# Reading a minibinder's interface with FliS, mutation by mutation

The site on FliS, a flagellar secretion chaperone from Bacillaceae, posed a mixed chemical problem. Its helices presented hydrophobic side chains close to charged ones, next to a loop rich in polar groups. Covering such a surface means displacing water, which pays off over hydrocarbon but costs energy wherever a polar group is left without a partner.

All structures and binding effects described here were calculated, and none was measured.

Target sequence: MEFLTEEAVYKKTPQQLTALLYEGLINSLEEAIASTKKGDYIHANKRLQKANDILRRLGVGLKYDAGIIAHQLDALYNYMAERLIDANVKKDVAMMEEVLTIAKDIANAWNEALKKQPTTNVAAKKAAAYEQFIMTE

Starting sequence of the 90-residue binder: SPRNSVSVDIFEDDDGDIVVEVIYTIDDDSPEARRRVLMMAGFFAALFFPFILSLYGEDEIADVRVRIRIDREDGSTTATVTLIFVRPRR

Predicted structure:
């Protein structure tokens, strides 16, 4: 019980978990591009499948109330996934690199946002909420 | 190859509202670049909505206002996306 409480304090934020998904997406795309250039289409297909799985996870994780916001975010992730399917069929490295550019731009924006928040902001906010809860008992 | 750049700033304004400013530039001023910049601007506007709600909590935000401006220069296209997260009035 005490170990779980301490572990909760060091838990990654949702924003940090999203950054890991972007990193995985970029790595999978870079490997797929390299494999396609070598003619290793079996490996390229596996890496593109992983890239598309990550895009699906990014879309599913958008639970901000169903509606227009979730739909707008989903639209870009779905566009990227459909482009990768087409690129894989055509063995088109340029299409894969287009998606990689979008992924890198998104990841860079996200990581810039992470830098702008205080490093302890989420932890401090959680700690303040916990202390307030204790005091009201 | 063209060089893209993105910068993000997050701050509280004088009214206590939370402002997110995203500046996204493509080193290309073609119609294709304008279409890409506009698509990315819309995505960034939608992306940072949940970022702020997750950070501050939905109960701390009363309204969200979005402005997108597209500027073209010789050789580049820039989107400035401004989100203002209005805090509840007291």
């Amino acid at each position: 019980m005490e170990f779980l409480t301490e572990e909760a304090v060091y838990k990654k934020t949702p924003q940090q978990l999203t950054a890991l998904l972007y990193e995985g997406l970029i790595n999978s795309l870079e490997e797929a591009i390299a494999s396609t250039k070598k003619g290793d289409y079996i490996h390229a297909n596996k890496r593109l499948q992983k890239a598309n799985d990550i895009l699906r996870r990014l879309g599913v994780g958008l639970k901000y109330d169903a509606g227009i916001i979730a739909h707008q975010l989903d639209a870009l992730y779905n566009y990227m996934a459909e482009r990768l399917i087409d690129a894989n069929v055509k063995k088109d490295v340029a299409m894969m690199e287009e998606v990689l550019t979008i992924a890198k731009d998104i990841a860079n924006a996200w990581n810039e946002a992470l830098k702008k928040q205080p490093t302890t902001n989420v932890a401090a906010k959680k700690a303040a909420a916990y202390e307030q809860f204790i005091m009201t008992e | 190859s063209p060089r893209n750049s993105v910068s993000v700033d997050i701050f509280e304004d004088d009214d206590g509202d939370i402002v997110v400013e995203v500046i996204y530039t493509i080193d290309d001023d073609s119609p294709e670049a304008r279409r890409r910049v506009l698509m990315m601007a819309g995505f960034f506007a939608a992306l940072f909505f949940p970022f702020i709600l997750s950070l501050y909590g939905e109960d701390e935000i009363a309204d969200v206002r979005v402005r997108i401006r597209i500027d073209r220069e010789d050789g580049s296209t820039t989107a400035t996306v401004t989100l203002i997260f209005v805090r509840p009035r007291r």

Every mutation was made in the binder. Each variant was compared with the parent sequence, meaning the best design up to that point.

## S54->D

For the S54->D variant, the predicted strength of binding grew. On the binder's first helix, S54 had hydrogen-bonded to target Q15, whereas D54 only grazed target Q15 and Y64. Binder F51 gained contact with target Q117. A carboxylate may suit these polar surroundings, although the contacts gave no clear reason for the gain. This variant became the parent sequence.

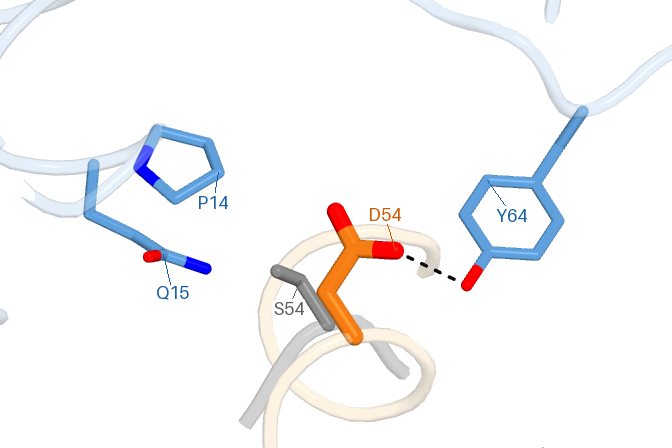
S54->D beside target P14, Q15 and Y64, with the old side chain gray, the new one orange and target residues blue. In every panel, a dashed line is a polar contact in that particular model; the description keeps to bonds found in a majority of the models.

## F43->K and F48->A

Modelled binding after F43->K and F48->A was much weaker, and no reliable complex emerged. From the first helix, F43 had rested against target L73, L76, Y77 and I106, and F48 against target A109, W110 and A113. Lysine brought a charge to a greasy patch and alanine removed a ring, so either could have been responsible. Both were discarded.

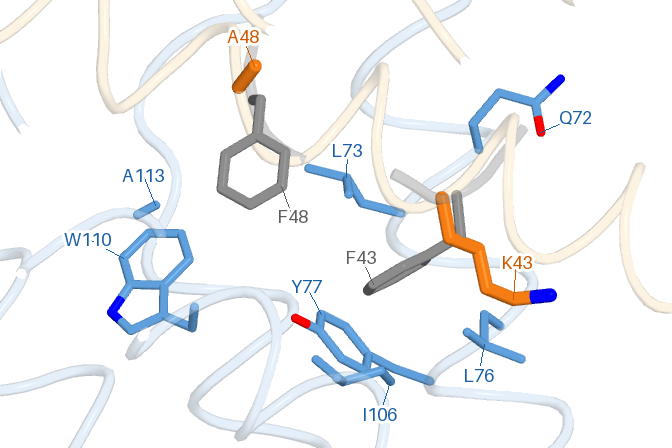
F43->K and F48->A laid onto the parent's pose, near target L73, Y77, I106 and W110.

## I10->L and Y56->R

Together, I10->L and Y56->R lowered predicted affinity. On the first strand, I10 had touched target A113 and P118, while L10 touched target K116 instead. Y56, on the first helix, had brushed target P118 and T120, but arginine found no lasting partner. Both changes drew the binder away from that proline, a possible cost, and the parent sequence was kept.

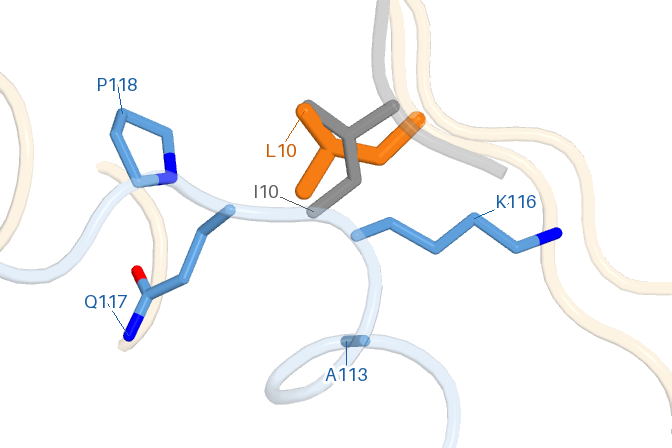
I10->L near target A113, K116, Q117 and P118.

## L47->F

With L47->F, the target was expected to be held more weakly. The new ring on the first helix kept leucine's contacts with target L73 and W110 and added I106, while neighboring binder F48 lost target W110. Phenylalanine may have crowded a space better shaped for leucine, which was retained.

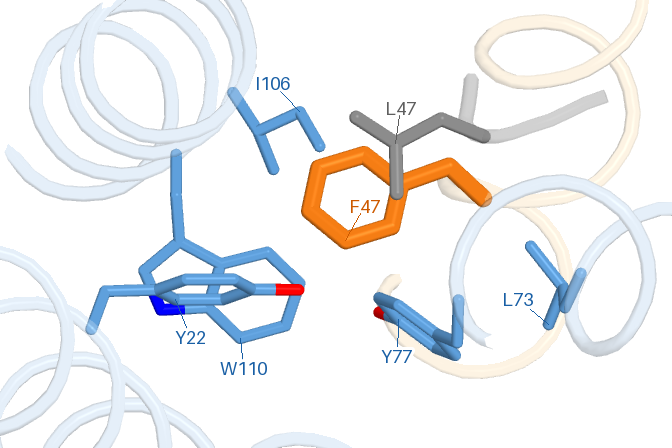
L47->F among target L73, I106 and W110.

## Y24->E and L53->A

The Y24->E, L53->A variant was a far weaker predicted binder than the parent sequence. Y24, on the second strand, had hydrogen-bonded to target D105, and glutamate put a like charge beside it. Binder R36 switched its salt bridge from target E98 to D105. Position 53, on the first helix, made no sustained contact in either form, so repulsion was the likelier culprit. Neither mutation was kept.

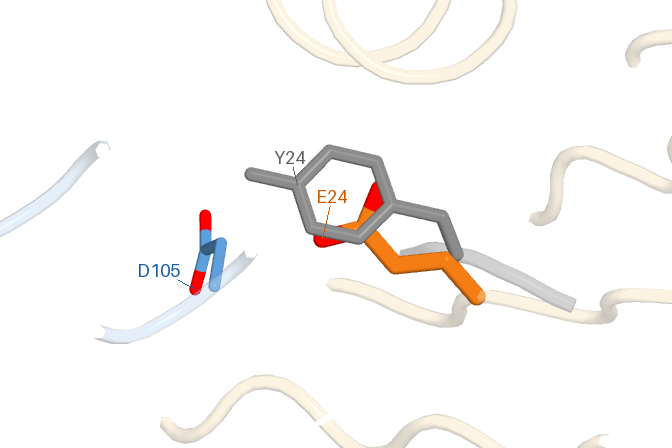
Y24->E next to target D105.

## I10->V

As far as computed binding went, I10->V was detrimental. Valine kept target A113 and P118 and also reached K116 and Q117, so the contacts did not explain the decline. Since leucine had also appeared in a weaker variant, the strand may have needed both the length and the branching of isoleucine. I10 stayed.

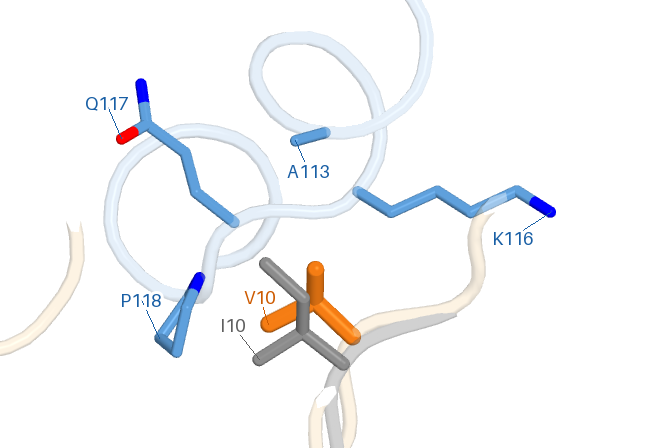
I10->V facing target A113, K116, Q117 and P118.

## A46->L and L55->T

For the A46->L, L55->T variant, predicted binding strength shrank sharply. On the first helix, A46 had met target I69, Q72 and L73, and leucine lost I69. T55 kept leucine's contact with target Q117 and added hydrogen bonds to Q15 and Q117. However, binder L47 lost target L73, and binder V8 lost its backbone hydrogen bond to target K116. The new bonds apparently could not offset the disturbed fit, and the pair was dropped.

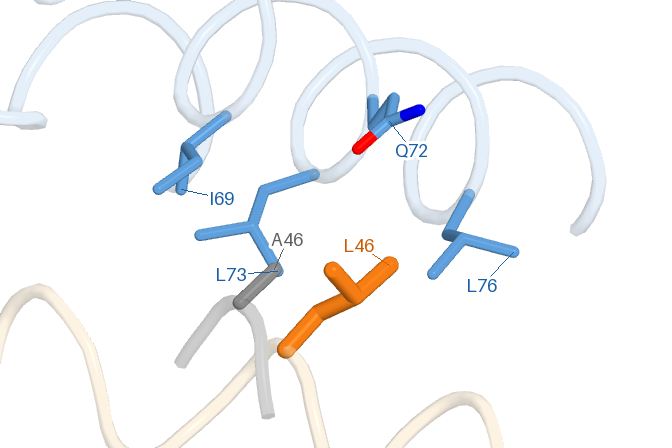
A46->L near target I69, Q72, L73 and L76.

## Y24->F and D54->N

Binding after Y24->F and D54->N was predicted to be much weaker. F24 still lay against target D105 but lacked the hydroxyl needed to hydrogen-bond to it. N54 gave up aspartate's charge and only skimmed target P14 and Q15. Either loss might have mattered, and the parent sequence stood.

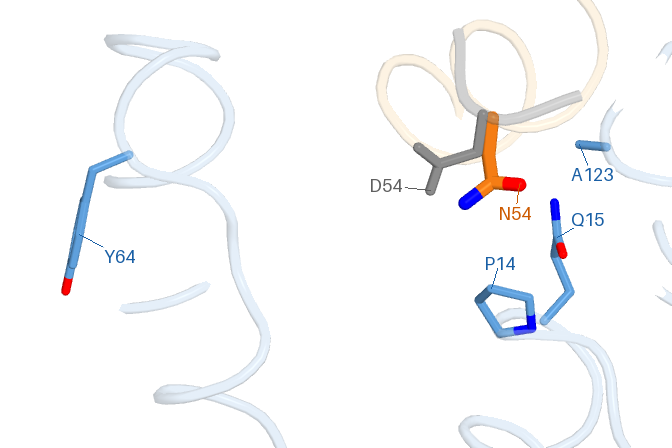
D54->N near target P14, Q15 and Y64.

## P50->N and L53->K

The combination of P50->N and L53->K raised modelled affinity. N50 lay against target Y64 as proline had, and position 53 still had no stable partner. Binder F48 lost target W110 here too, so that loss need not mean weaker binding. The contacts left the gain unexplained, though removing a helix proline or making an exposed leucine polar could have helped. Both mutations entered the parent sequence.

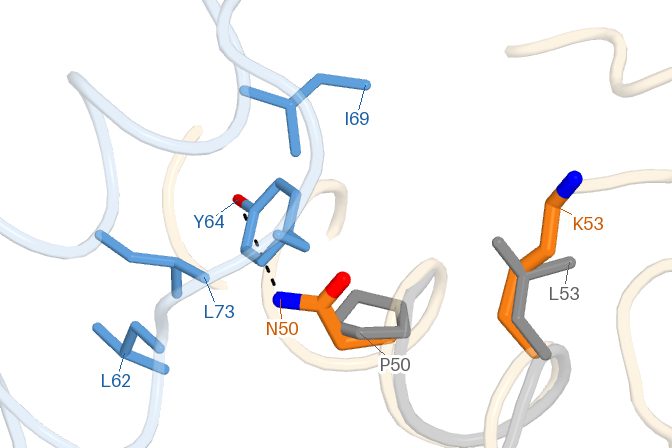
P50->N and L53->K near target L62, Y64, I69 and L73.

## R36->Y and L55->E

With R36->Y and L55->E, the binder was expected to hold FliS more weakly. Y36, on the first helix, kept contact with target I102 but could not replace arginine's salt bridge to target E98. L55, which in this parent touched target V122, became a glutamate that scarcely reached target Q15 and P118. Losing either the charge pair or the hydrophobic contact could account for the result. Neither was adopted.

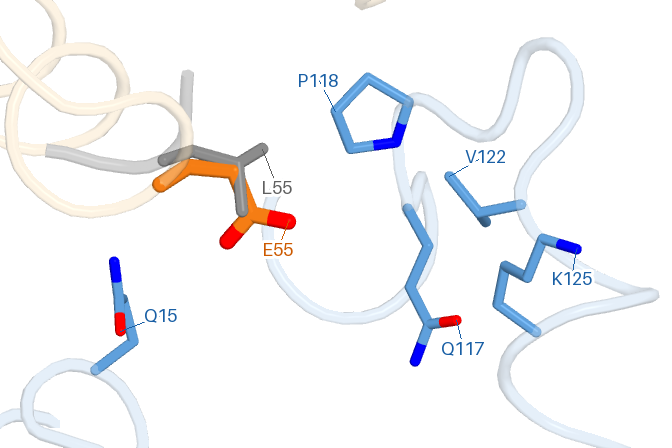
L55->E near target Q15, Q117, P118 and V122.

## F51->V and L55->W

Set against the parent sequence, the F51->V, L55->W variant was a much weaker binder in the prediction. F51 had spanned target Q15, W110, A113, L114 and Q117 from the first helix, whereas valine reached only W110. W55 spread over target A113, K116, Q117 and P118, but this extra bulk probably could not make up for the missing ring. The variant was set aside.

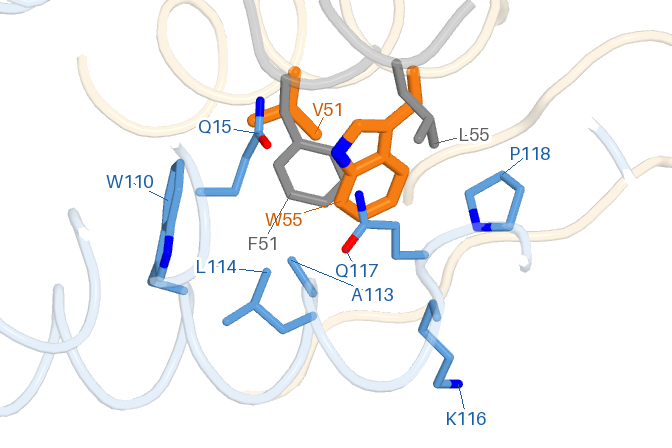
F51->V and L55->W near target Q15, W110, A113, L114 and Q117.

## A46->E and L55->I

For predicted binding, A46->E with L55->I was beneficial. Alanine had touched target I69 and L73. Glutamate lay against target A70 and L73 and hydrogen-bonded to the backbone of H71, Q72 and L73. There the target's loop turns into a helix, whose first amide groups lack helical partners, so the carboxylate plausibly capped it. I55 gave up target V122 for glancing contacts with Q15, Q117 and P118. Their separate effects were not tested, and both joined the parent sequence.

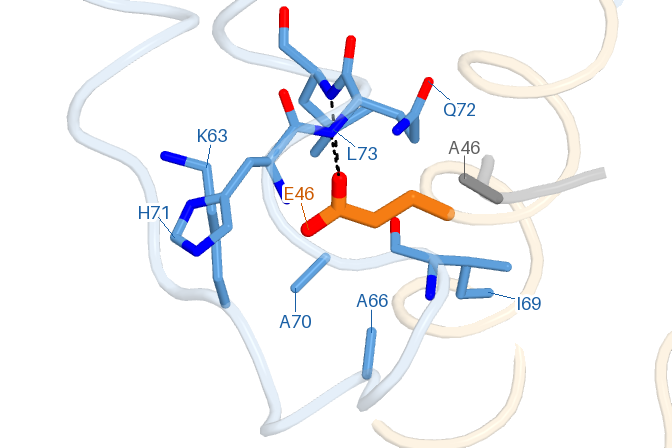
A46->E beside target A70, H71, Q72 and L73.

## V6->I and V8->W

For the V6->I, V8->W variant, computed binding fell steeply, leaving no trustworthy pose. On the first strand, V6 had met target N108 and A109. V8 had met target A109, E112 and A113, with backbone hydrogen bonds to E112 and K116. Such a close approach probably left little room for larger side chains, especially tryptophan. Both valines were retained.

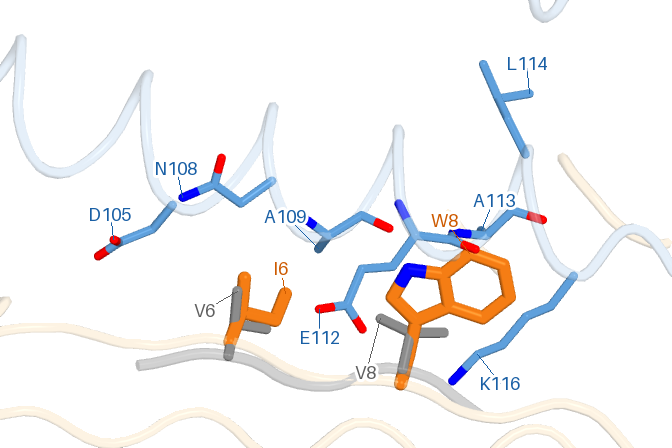
V6->I and V8->W laid onto the parent's pose, near target N108, A109, E112 and A113.

## M39->V and F43->N

Predicted binding after M39->V and F43->N was far weaker, again without a dependable pose. M39, on the first helix, had covered target L76 alongside F43. A shorter valine and a small polar asparagine would probably leave that hydrophobic patch poorly covered. The parent sequence was unchanged.

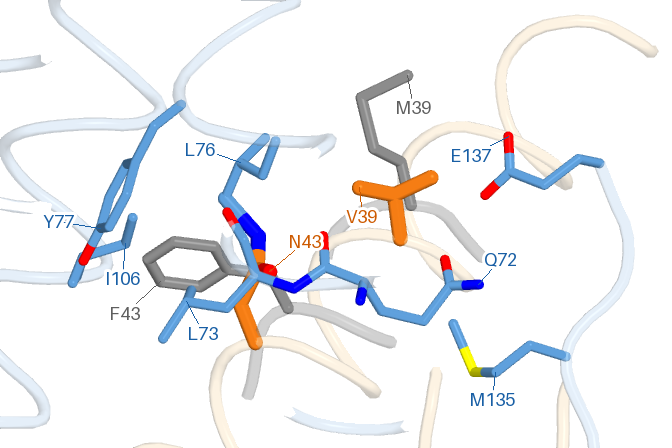
M39->V and F43->N near target L73, L76, Y77 and I106.

## R36->L and K53->I

Introducing R36->L and K53->I reduced the expected affinity. L36 kept target I102 but lost the salt bridge to E98. I53 touched target Y64, as lysine did in this parent. The result echoed the tyrosine variant at position 36, suggesting that the charge mattered, though both cases involved a second mutation. The pair was not carried forward.

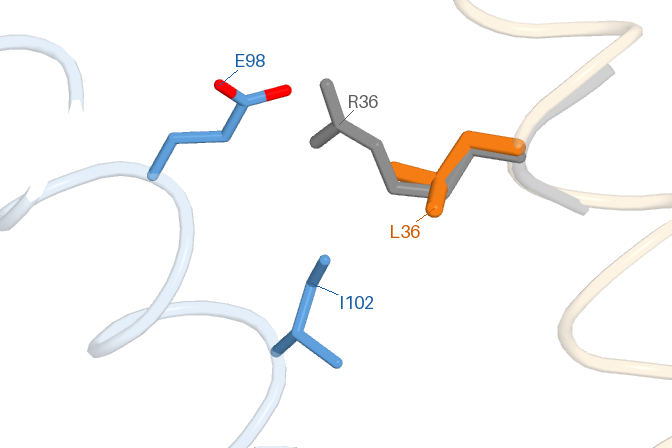
R36->L beside target E98 and I102.

## E12->R and I18->V

With E12->R and I18->V, FliS was predicted to be held about equally tightly. These positions, on the first and second strands, had no persistent target contact before or after, which probably explained why even a charge reversal was tolerated. The parent sequence remained in place.

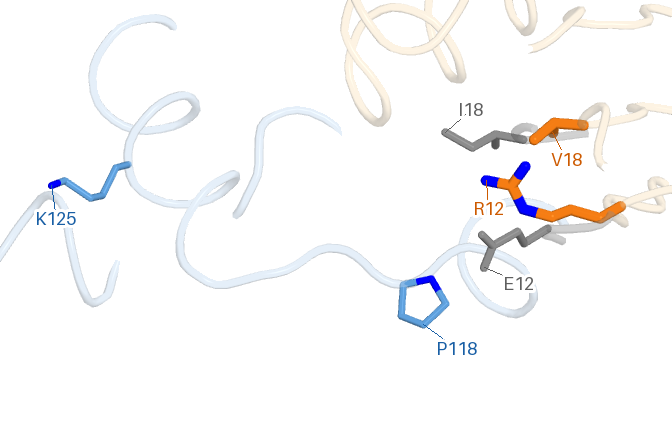
E12->R and I18->V, with target P118 and K125.

## N50->F and Y56->E

The N50->F, Y56->E variant was modelled as a far weaker binder than its parent. By now N50 both touched target Y64 and hydrogen-bonded to its backbone, whereas phenylalanine merely brushed target L73. E56 lost tyrosine's contact with target P118. Binder F49 also left target Y64, and binder D9 lost its salt bridge to target K116. The grip seemed to loosen in separate regions, and both mutations were rejected.

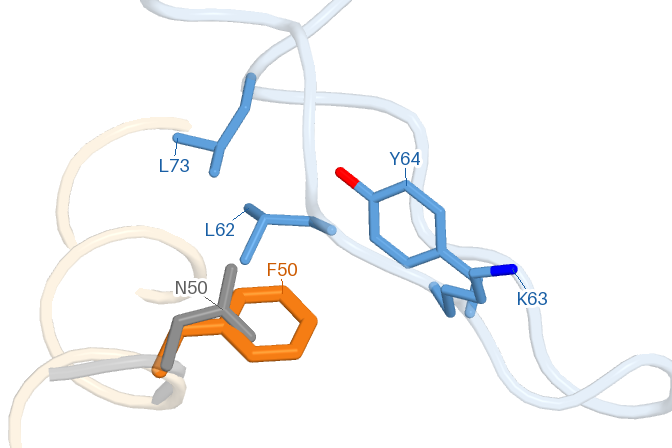
N50->F near target L62, K63, Y64 and L73.

## F43->H and E46->Q

As far as predicted binding went, F43->H with E46->Q was strongly detrimental. Histidine kept target L76, Y77 and I106 and hydrogen-bonded to Y77, but lost L73. Glutamine bonded to the backbone of target K63 instead of H71, Q72 and L73. Binder L47 also lost target L73. A more polar ring and the loss of the apparent helix cap may both have contributed, and neither mutation was kept.

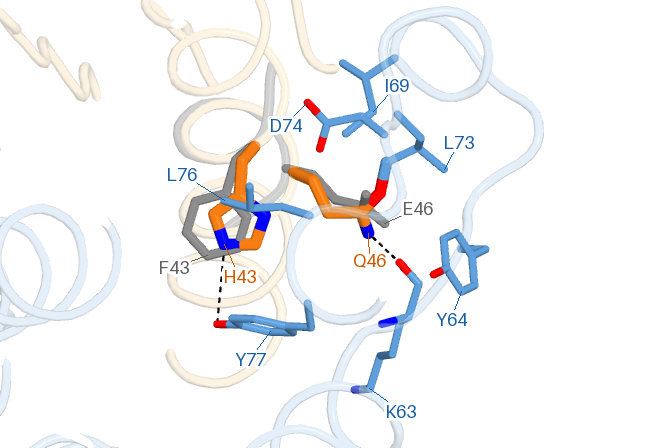
F43->H and E46->Q near target K63, L73, L76 and Y77.

## The resulting design and what FliS wants

The best design carried A46->E, P50->N, L53->K, S54->D and L55->I. It was predicted to bind far better than the starting sequence, with a confidently modelled interface.

Final sequence: SPRNSVSVDIFEDDDGDIVVEVIYTIDDDSPEARRRVLMMAGFFAELFFNFIKDIYGEDEIADVRVRIRIDREDGSTTATVTLIFVRPRR

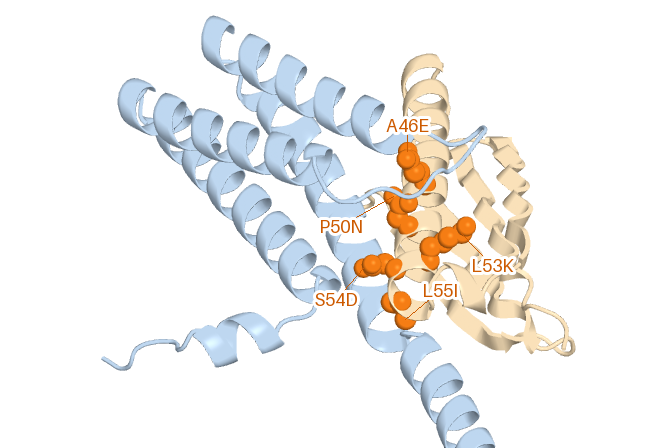
The final complex, with the target pale blue, the binder pale orange and side chains that differ from the start as orange spheres.

The predictions favored a hydrophobic center on the binder's first helix: M39 and F43 over target L76 and its neighbors, L47 against target L73 and W110, and F48 and F51 around target A113. On the first strand, they favored compact valines at 6 and 8 and isoleucine at 10.

Around that center, they favored polar groups with specific partners: binder Y24 for target D105, R36 for target E98, E46 for the backbone of target H71 to L73, and N50 and D54 near target Y64 and Q15. Binder Y56 supplied a ring against target P118. Most of these preferences were inferred from paired mutations, and only positions 10, 47 and 54 were tested alone.

The predictions argued against polar or smaller replacements for the central phenylalanines, extra bulk at binder positions 8 and 47, an acid facing target D105, and removing the charge at binder position 36 or 46.